Q: The target is a nucleoside triphosphate pyrophosphatase from Actinomycetota.

Target sequence: MSGIKDRLILASGSPQRFSLLVQAGFEPEVRVPEVDESILVGESANSLVERLSVKKLDAVINVGECGVAADTVVSINEKILGKPGTPEIALEMLQTLSGVTHQVITGVALSGPKGRRSLIVATQVKWRDLTKEEIVNYIQTGEPLDKAGGYGIQGGGKNFVVSYEGSFDNIVGLPVDEVISCLNELGCDCSK

Starting binder: VKPFTDADYDAFYAEMNQFFAEVEARHDAGEITDEELYREYLEYYKENRPELRQFYDFLAERFR

Predicted structure:
Amino acid sequence: MSGIKDRLILASGSPQRFSLLVQAGFEPEVRVPEVDESILVGESANSLVERLSVKKLDAVINVGECGVAADTVVSINEKILGKPGTPEIALEMLQTLSGVTHQVITGVALSGPKGRRSLIVATQVKWRDLTKEEIVNYIQTGEPLDKAGGYGIQGGGKNFVVSYEGSFDNIVGLPVDEVISCLNELGCDCSK
Amino acid sequence: VKPFTDADYDAFYAEMNQFFAEVEARHDAGEITDEELYREYLEYYKENRPELRQFYDFLAERFR
Repeated sequence: MSGIKDRLILASGSPQRFSLLVQAGFEPEVRVPEVDESILVGESANSLVERLSVKKLDAVINVGECGVAADTVVSINEKILGKPGTPEIALEMLQTLSGVTHQVITGVALSGPKGRRSLIVATQVKWRDLTKEEIVNYIQTGEPLDKAGGYGIQGGGKNFVVSYEGSFDNIVGLPVDEVISCLNELGCDCSK
Repeated sequence: VKPFTDADYDAFYAEMNQFFAEVEARHDAGEITDEELYREYLEYYKENRPELRQFYDFLAERFR
């Protein structure tokens, strides 16, 4: 045990979140939570991501383990834009985001030897105006269907963005600097 | 290490997606377990860590 770093549990199947943690020097163990991700009636984006990240962590984490779970949504004009699931919903979402600023909001739940933490991180993202042709072409790639807000910033979504304010990692899927800080505060020695 | 160009970014993104598609197809076919899937992801990211950092930094700097 001496000289071995603590294992970091990632309570997410997201390749983007896994990649972000590996890039930051972690070798996470993945435990994919199976939880009901339905939005409660009248629930705010902040309440949703906080509740779901905690629920995901609780589903897989054992007491004293170092772990992280997250839930990310896109929020615009008090609407929550989750994963579209279909091209028709993706079209509606991308048209809504066209030419305006939206928020990418992530709830993060963390565990370690010193207890638990929960935090919410928001990044402002500004888009240029899009033509319907651009939107239809992007949807045809299939990329939008499993992404919050109908886009992935590392893929075709990079062509829509003008600027961001806040954590770039948060747009990708996990606000890594904040995660690292919280893990350290919770007594986790996971990174190399 | 040379800075990424737009072409370098696009090529790396395409290679990464091809890797994910191939590994996920094997997983969906039952040829590898969940644990083996994430081990292959980890090995891929470790083998490509310098390029992955450049890939990542490219967009962060572009939109700053």

A: Nothing here is measured; every structure and every effect on binding is a model's prediction.

Q: Is the binder's Asp57→Asn mutant predicted to bind worse than the starting design?

A: No, it is about equivalent, so the start remains the parent. Asp57, on the binder's second helix, has no steady contact, and Asn only grazes the target's Gln23. The charge here seems to matter little.

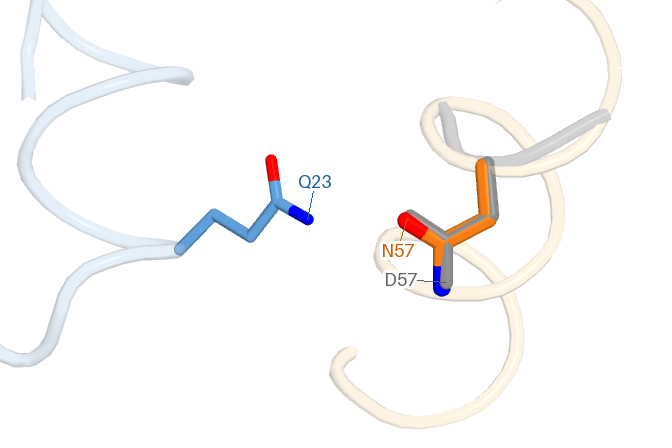
Asp57→Asn beside target Gln23, with the old side chain gray, the new one orange and the target's residues blue. These views use one predicted model apiece and draw its polar contacts as dashes; the text goes by what most predictions agree on, which may be fewer bonds.

Q: Does Tyr9→Glu/Asp10→Ile/Leu59→Ser improve predicted affinity?

A: No, it drops sharply, and the parent stays. On the first helix, Tyr9 hydrogen-bonds to the backbone of target Gln154 and lies against Gln154 and Lys158, while Asp10 forms a salt bridge with Lys158. On the second, Leu59 touches both residues and target Phe168. The mutant has no reliable docked structure. Removing a ring, a charge pair and a hydrophobic side chain probably dismantles this patch, though their shares cannot be separated.

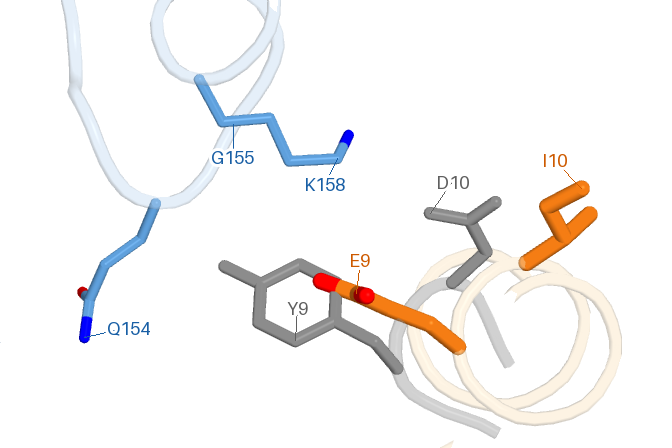
Tyr9→Glu/Asp10→Ile laid onto the parent's pose, with target Gln154, Gly155 and Lys158.

Q: Will Tyr9→Phe/Leu42→Ala/Phe63→Trp let the binder engage the target more strongly?

A: No, much less strongly in the model, so none is kept. Phe9 retains the packing but cannot make the hydrogen bond. Leu42, on the second helix, touches target Phe18, Val22 and Glu27, whereas Ala reaches only Phe18. Near that helix's end, Trp63 extends Phe63's contacts with target Lys158, Val161 and Tyr164 to neighbours including Ile153 and Phe168, and hydrogen-bonds to the Val161 backbone. Either the losses outweigh this gain or the larger ring is itself a poor fit.

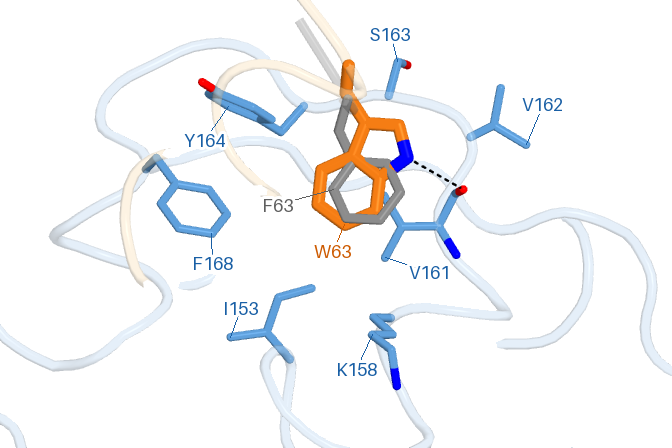
Phe63→Trp among target Ile153, Lys158, Val161, Tyr164 and Phe168.

Q: How does Leu37→Met change affinity?

A: It probably leaves it unchanged, and the parent keeps Leu. Neither side chain at this second-helix position steadily touches the target, so the conservative swap has little to act on.

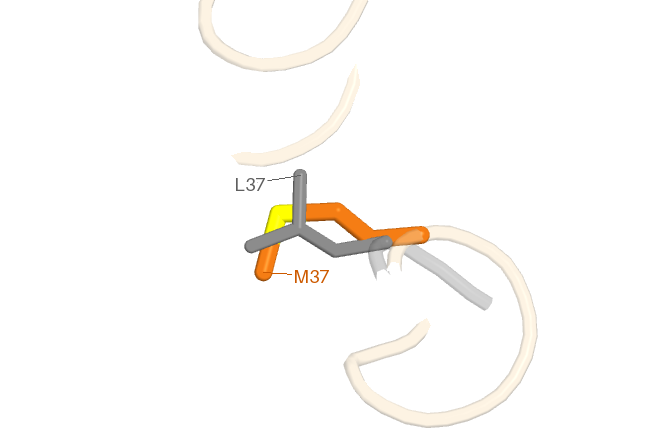
Leu37→Met, with no target residue close enough to be drawn.

Q: Does Glu24→Met improve binding, or is it a liability?

A: It improves predicted binding and becomes the parent. Glu24, on the first helix, only brushes target Pro15, while Met settles against it. A flexible nonpolar chain plausibly suits the proline ring better than a carboxylate does.

The wider interface shifts too. Binder Tyr13, His27 and Asp34 gain packing with target Glu143, Val32 and Arg31, respectively. Binder Leu42 and Tyr56 lose touch with target Val22 and Leu20, and binder Lys46 loses its salt bridge to Glu27.

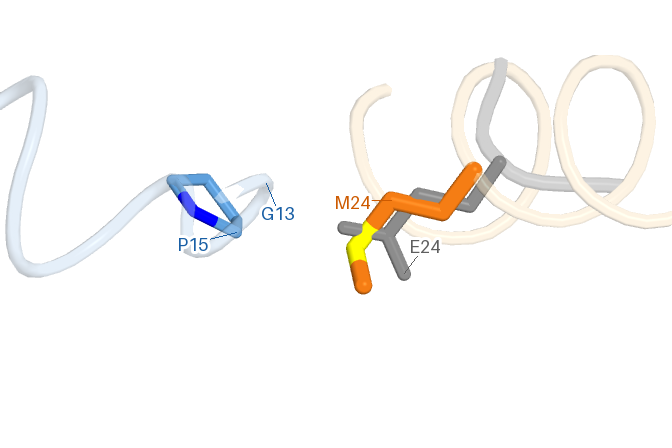
Glu24→Met near target Gly13 and Pro15, with the old binder laid onto the new pose.

Q: Is Tyr45→Phe/Gln54→Leu/Arg62→Phe worse at binding than the parent?

A: No, it is predicted to be better, and all three second-helix substitutions carry forward. Phe45 stays against target Phe18 and Ser19, giving up the tyrosine's Ser19 hydrogen bond and Val22 contact. Position 54 has no steady contact before or after. Arg62 hydrogen-bonds to target Asn159 and the Lys158 backbone, whereas Phe62 simply rests on both residues. Binder Leu59 also loses contact with Lys158.

Exposed hydrogen bonds compete with water and may be worth little here, and removing a positive charge beside a lysine may help. No single substitution can be credited.

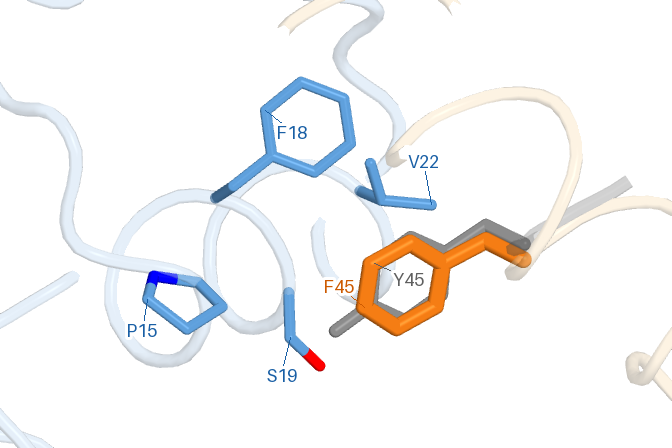
Tyr45→Phe with target Pro15, Phe18, Ser19 and Val22.

Q: Does Tyr41→Glu improve affinity?

A: No, predicted affinity falls steeply, and Tyr stays. In the parent, this second-helix ring sits against target Pro15 and Phe18 and hydrogen-bonds to the Gly13 backbone. With Glu, the model finds no convincing placement. A shorter, charged side chain presumably cannot replace either role.

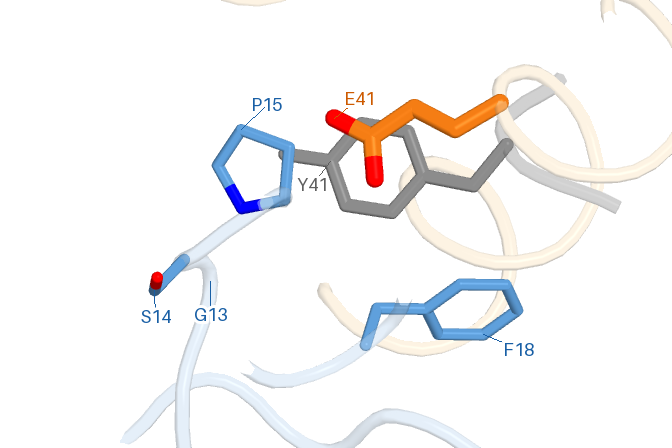
Tyr41→Glu laid onto the parent's pose, with target Gly13, Ser14, Pro15 and Phe18.

Q: Will Phe20→Leu/Met24→Thr/Phe45→Gln give stronger engagement?

A: No, the prediction is far weaker, with no dependable pose, and the parent stands. First-helix Phe20 and Met24 both cover target Pro15, while Phe45 covers Phe18 and Ser19. Each replacement is smaller, and two are polar, so together they probably leave this largely hydrophobic patch poorly filled.

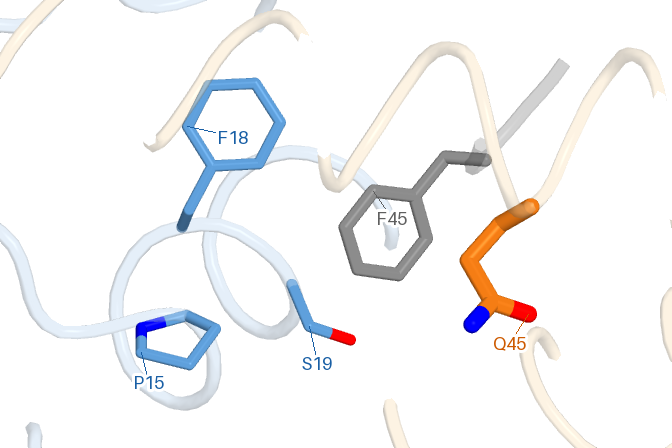
Phe45→Gln laid onto the parent's pose, with target Pro15, Phe18 and Ser19.

Q: How does Leu37→Phe/Tyr56→Leu/Phe63→Tyr change affinity?

A: It probably lowers it greatly, so the set is dropped. In the current parent, Leu37 touches target Val30, and second-helix Tyr56 hydrogen-bonds to Ser19 and leans on Gln23. Phe63 nestles among target Ile153, Lys158, Val161, Tyr164 and Phe168. The mutant's placement is too uncertain to read. Crowding at 37, the lost hydrogen bond at 56, or a hydroxyl in the nonpolar pocket at 63 could each contribute.

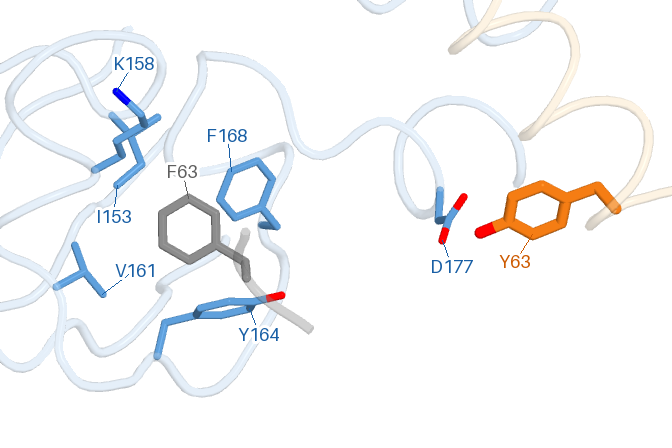
Phe63→Tyr laid onto the parent's pose, with target Ile153, Lys158, Val161, Tyr164, Phe168 and Asp177.

Q: Does Phe58→Met help binding, or is it a liability?

A: It's a predicted liability, and Phe stays. Phe58, on the second helix, only skims target Lys158, and Met makes no steady contact. Binder Phe62, one turn along, also loses target Asn159, so the ring at 58 may help position its neighbour.

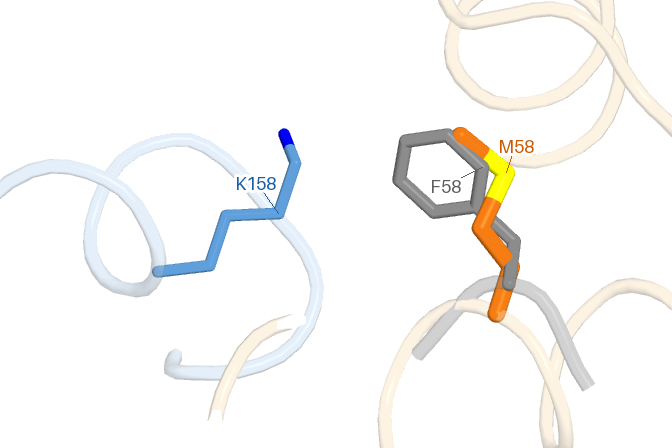
Phe58→Met near target Lys158.

Q: Is Phe55→Asn worse at binding than the parent?

A: Yes, it is computed to be worse and is not kept. Second-helix Phe55 lies against target Gln154, which the small, polar Asn no longer steadily reaches. Binder Leu52 gains a backbone hydrogen bond to target Gln23 and Leu59 regains Lys158, but these apparently do not make up for the ring.

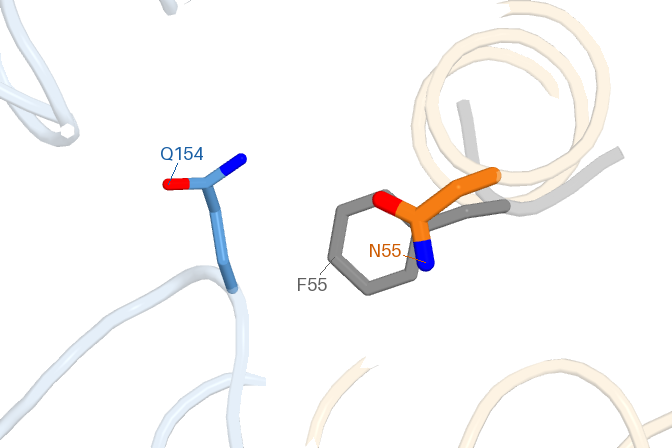
Phe55→Asn beside target Gln154.

Q: Does Met24→Pro improve affinity?

A: No, it drops heavily in the prediction, so Met remains. No trustworthy complex emerges. Proline lacks methionine's reach toward target Pro15, and it cannot donate the backbone hydrogen bond a helix needs. Since Glu at this position is compatible with docking, distortion of the first helix is the likelier cause.

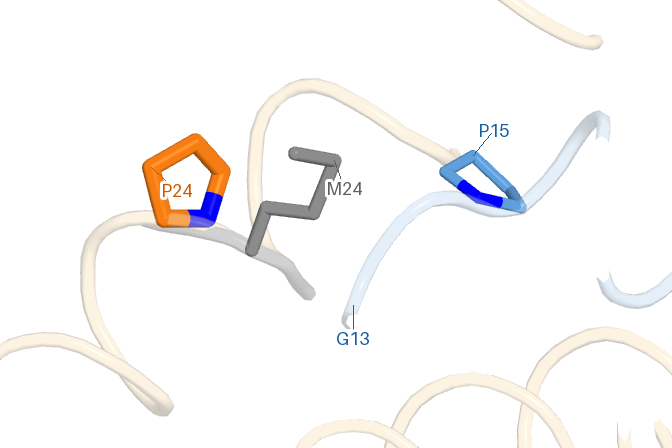
Met24→Pro laid onto the parent's pose, with target Gly13 and Pro15.

Q: Will Asp34→Glu let the binder engage more strongly?

A: No, less strongly in the model, and Asp is retained. At the start of the second helix, Asp34 touches target Arg31 and Val32 and hydrogen-bonds to the Val32 backbone. Glu keeps only the Val32 packing. Binder Met24, His27 and Leu37 also lose their contacts with target Pro15, Val32 and Val30, while new ones form around target Leu20, Val22 and Gln23. The charge is the same, so the extra methylene probably spoils a close fit and shifts the binder.

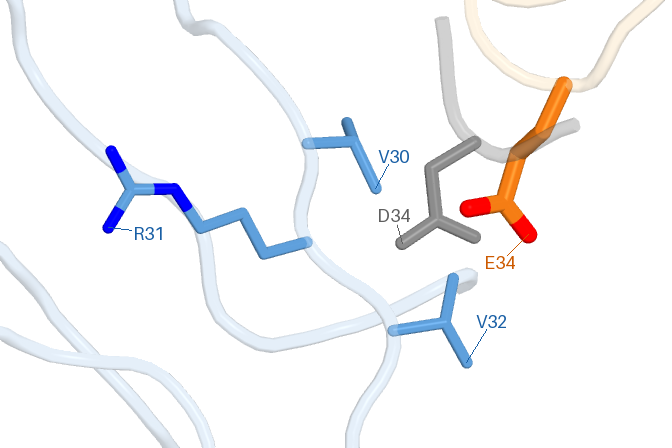
Asp34→Glu with target Val30, Arg31 and Val32.

Q: How does Lys46→Pro change affinity?

A: It probably lowers it, leaving the parent unchanged. Lys46 now only grazes target Glu27, and Pro has no steady contact, so little is lost directly. However, binder Asp10 loses its salt bridge to Lys158 and Tyr38 leaves target Phe18, while Tyr41 gains Val30 and Glu47 pairs with target Lys192. Such scattered changes suggest that proline disturbs the second helix.

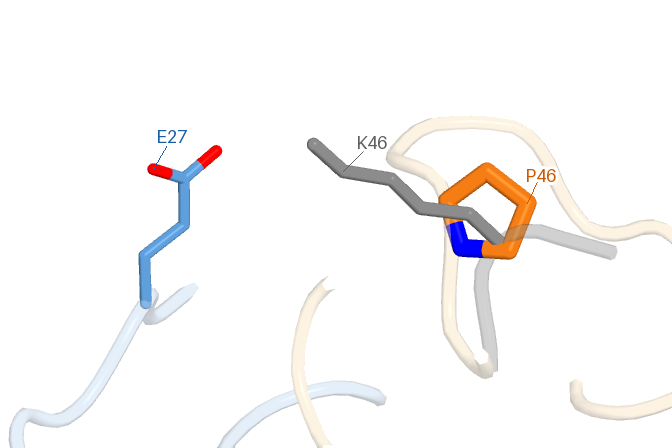
Lys46→Pro near target Glu27.

Q: Does Tyr41→Leu improve binding, or is it a liability?

A: It's a severe liability in the prediction, and Tyr stays again. As with Glu, there is no credible docked arrangement, so hydrophobicity alone seems insufficient. The site probably needs the ring against target Pro15 and Phe18, the hydroxyl reaching Gly13, or both.

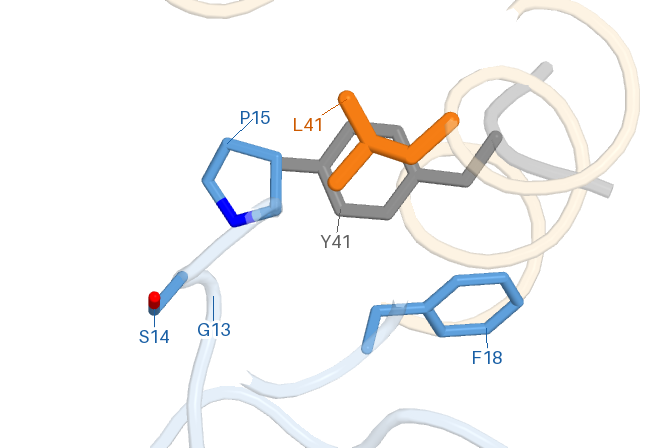
Tyr41→Leu laid onto the parent's pose, with target Gly13, Ser14, Pro15 and Phe18.

Q: Is Tyr38→Arg worse at binding than the parent?

A: No, it is predicted to be better and becomes the parent. Second-helix Tyr38 lies along target Phe18, Pro28, Glu29 and Val30. Arg keeps all of that packing and adds hydrogen bonds to the backbone of Glu27 and Pro28. Its long stem apparently stands in for the ring while its guanidinium meets the loop's carbonyls. Binder Tyr56 also gains a hydrogen bond to target Gln23, and Leu37 loses Val30.

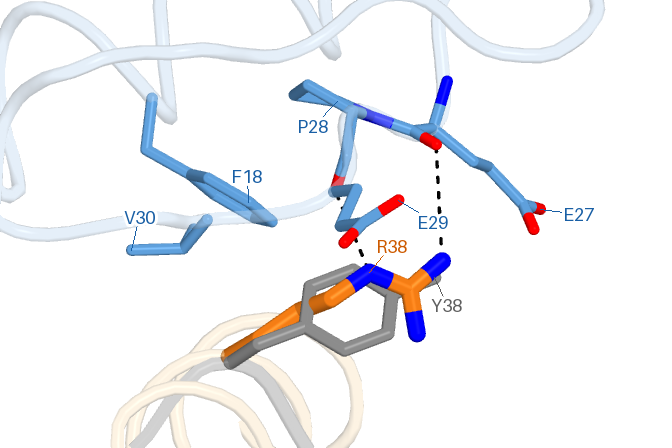
Tyr38→Arg with target Phe18, Glu27, Pro28, Glu29 and Val30.

Q: Which design is best overall?

A: The one carrying Glu24→Met/Tyr38→Arg/Tyr45→Phe/Gln54→Leu/Arg62→Phe. It is predicted to bind far better than the start, with a confidently modelled interface.

Final binder: VKPFTDADYDAFYAEMNQFFAEVMARHDAGEITDEELRREYLEYFKENRPELRLFYDFLAEFFR

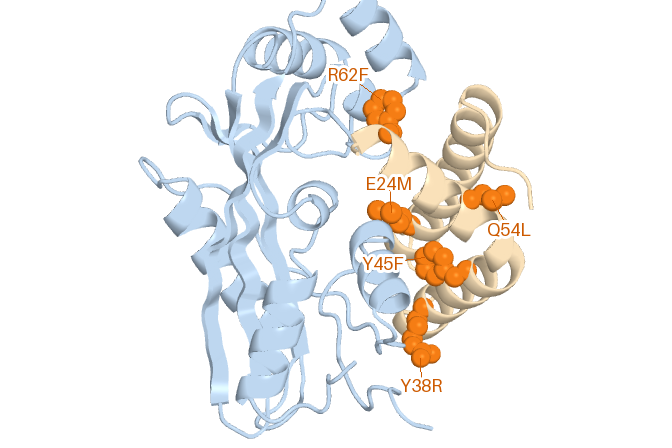
The final complex, with the target pale blue, the binder pale orange and the side chains that differ from the start as orange spheres.

Q: What does this target want from a binder?

A: Around target Pro15 and Phe18, the predictions favor large, mostly nonpolar side chains: Tyr41, with its bond to Gly13, and Met24, supported by Phe20, Leu42 and Phe45. Along the target loop from Glu27 to Val32, they favor polar groups of the right length to meet the backbone, namely Arg38 and Asp34.

From target Ile153 to Phe168, they favor rings at binder positions 55 and 58. Tyr9, Leu59, Phe62, Phe63 and the Asp10 salt bridge complete that patch, and Tyr56 bonds to target Ser19 and Gln23, though these are changed only in combinations.

The predictions argue against proline within the helices, lengthening Asp34, and trading interface rings for small or acidic side chains. Extra contacts alone do not ensure better predicted binding, and conservative swaps with little target contact, as at 37 and 57, make little difference.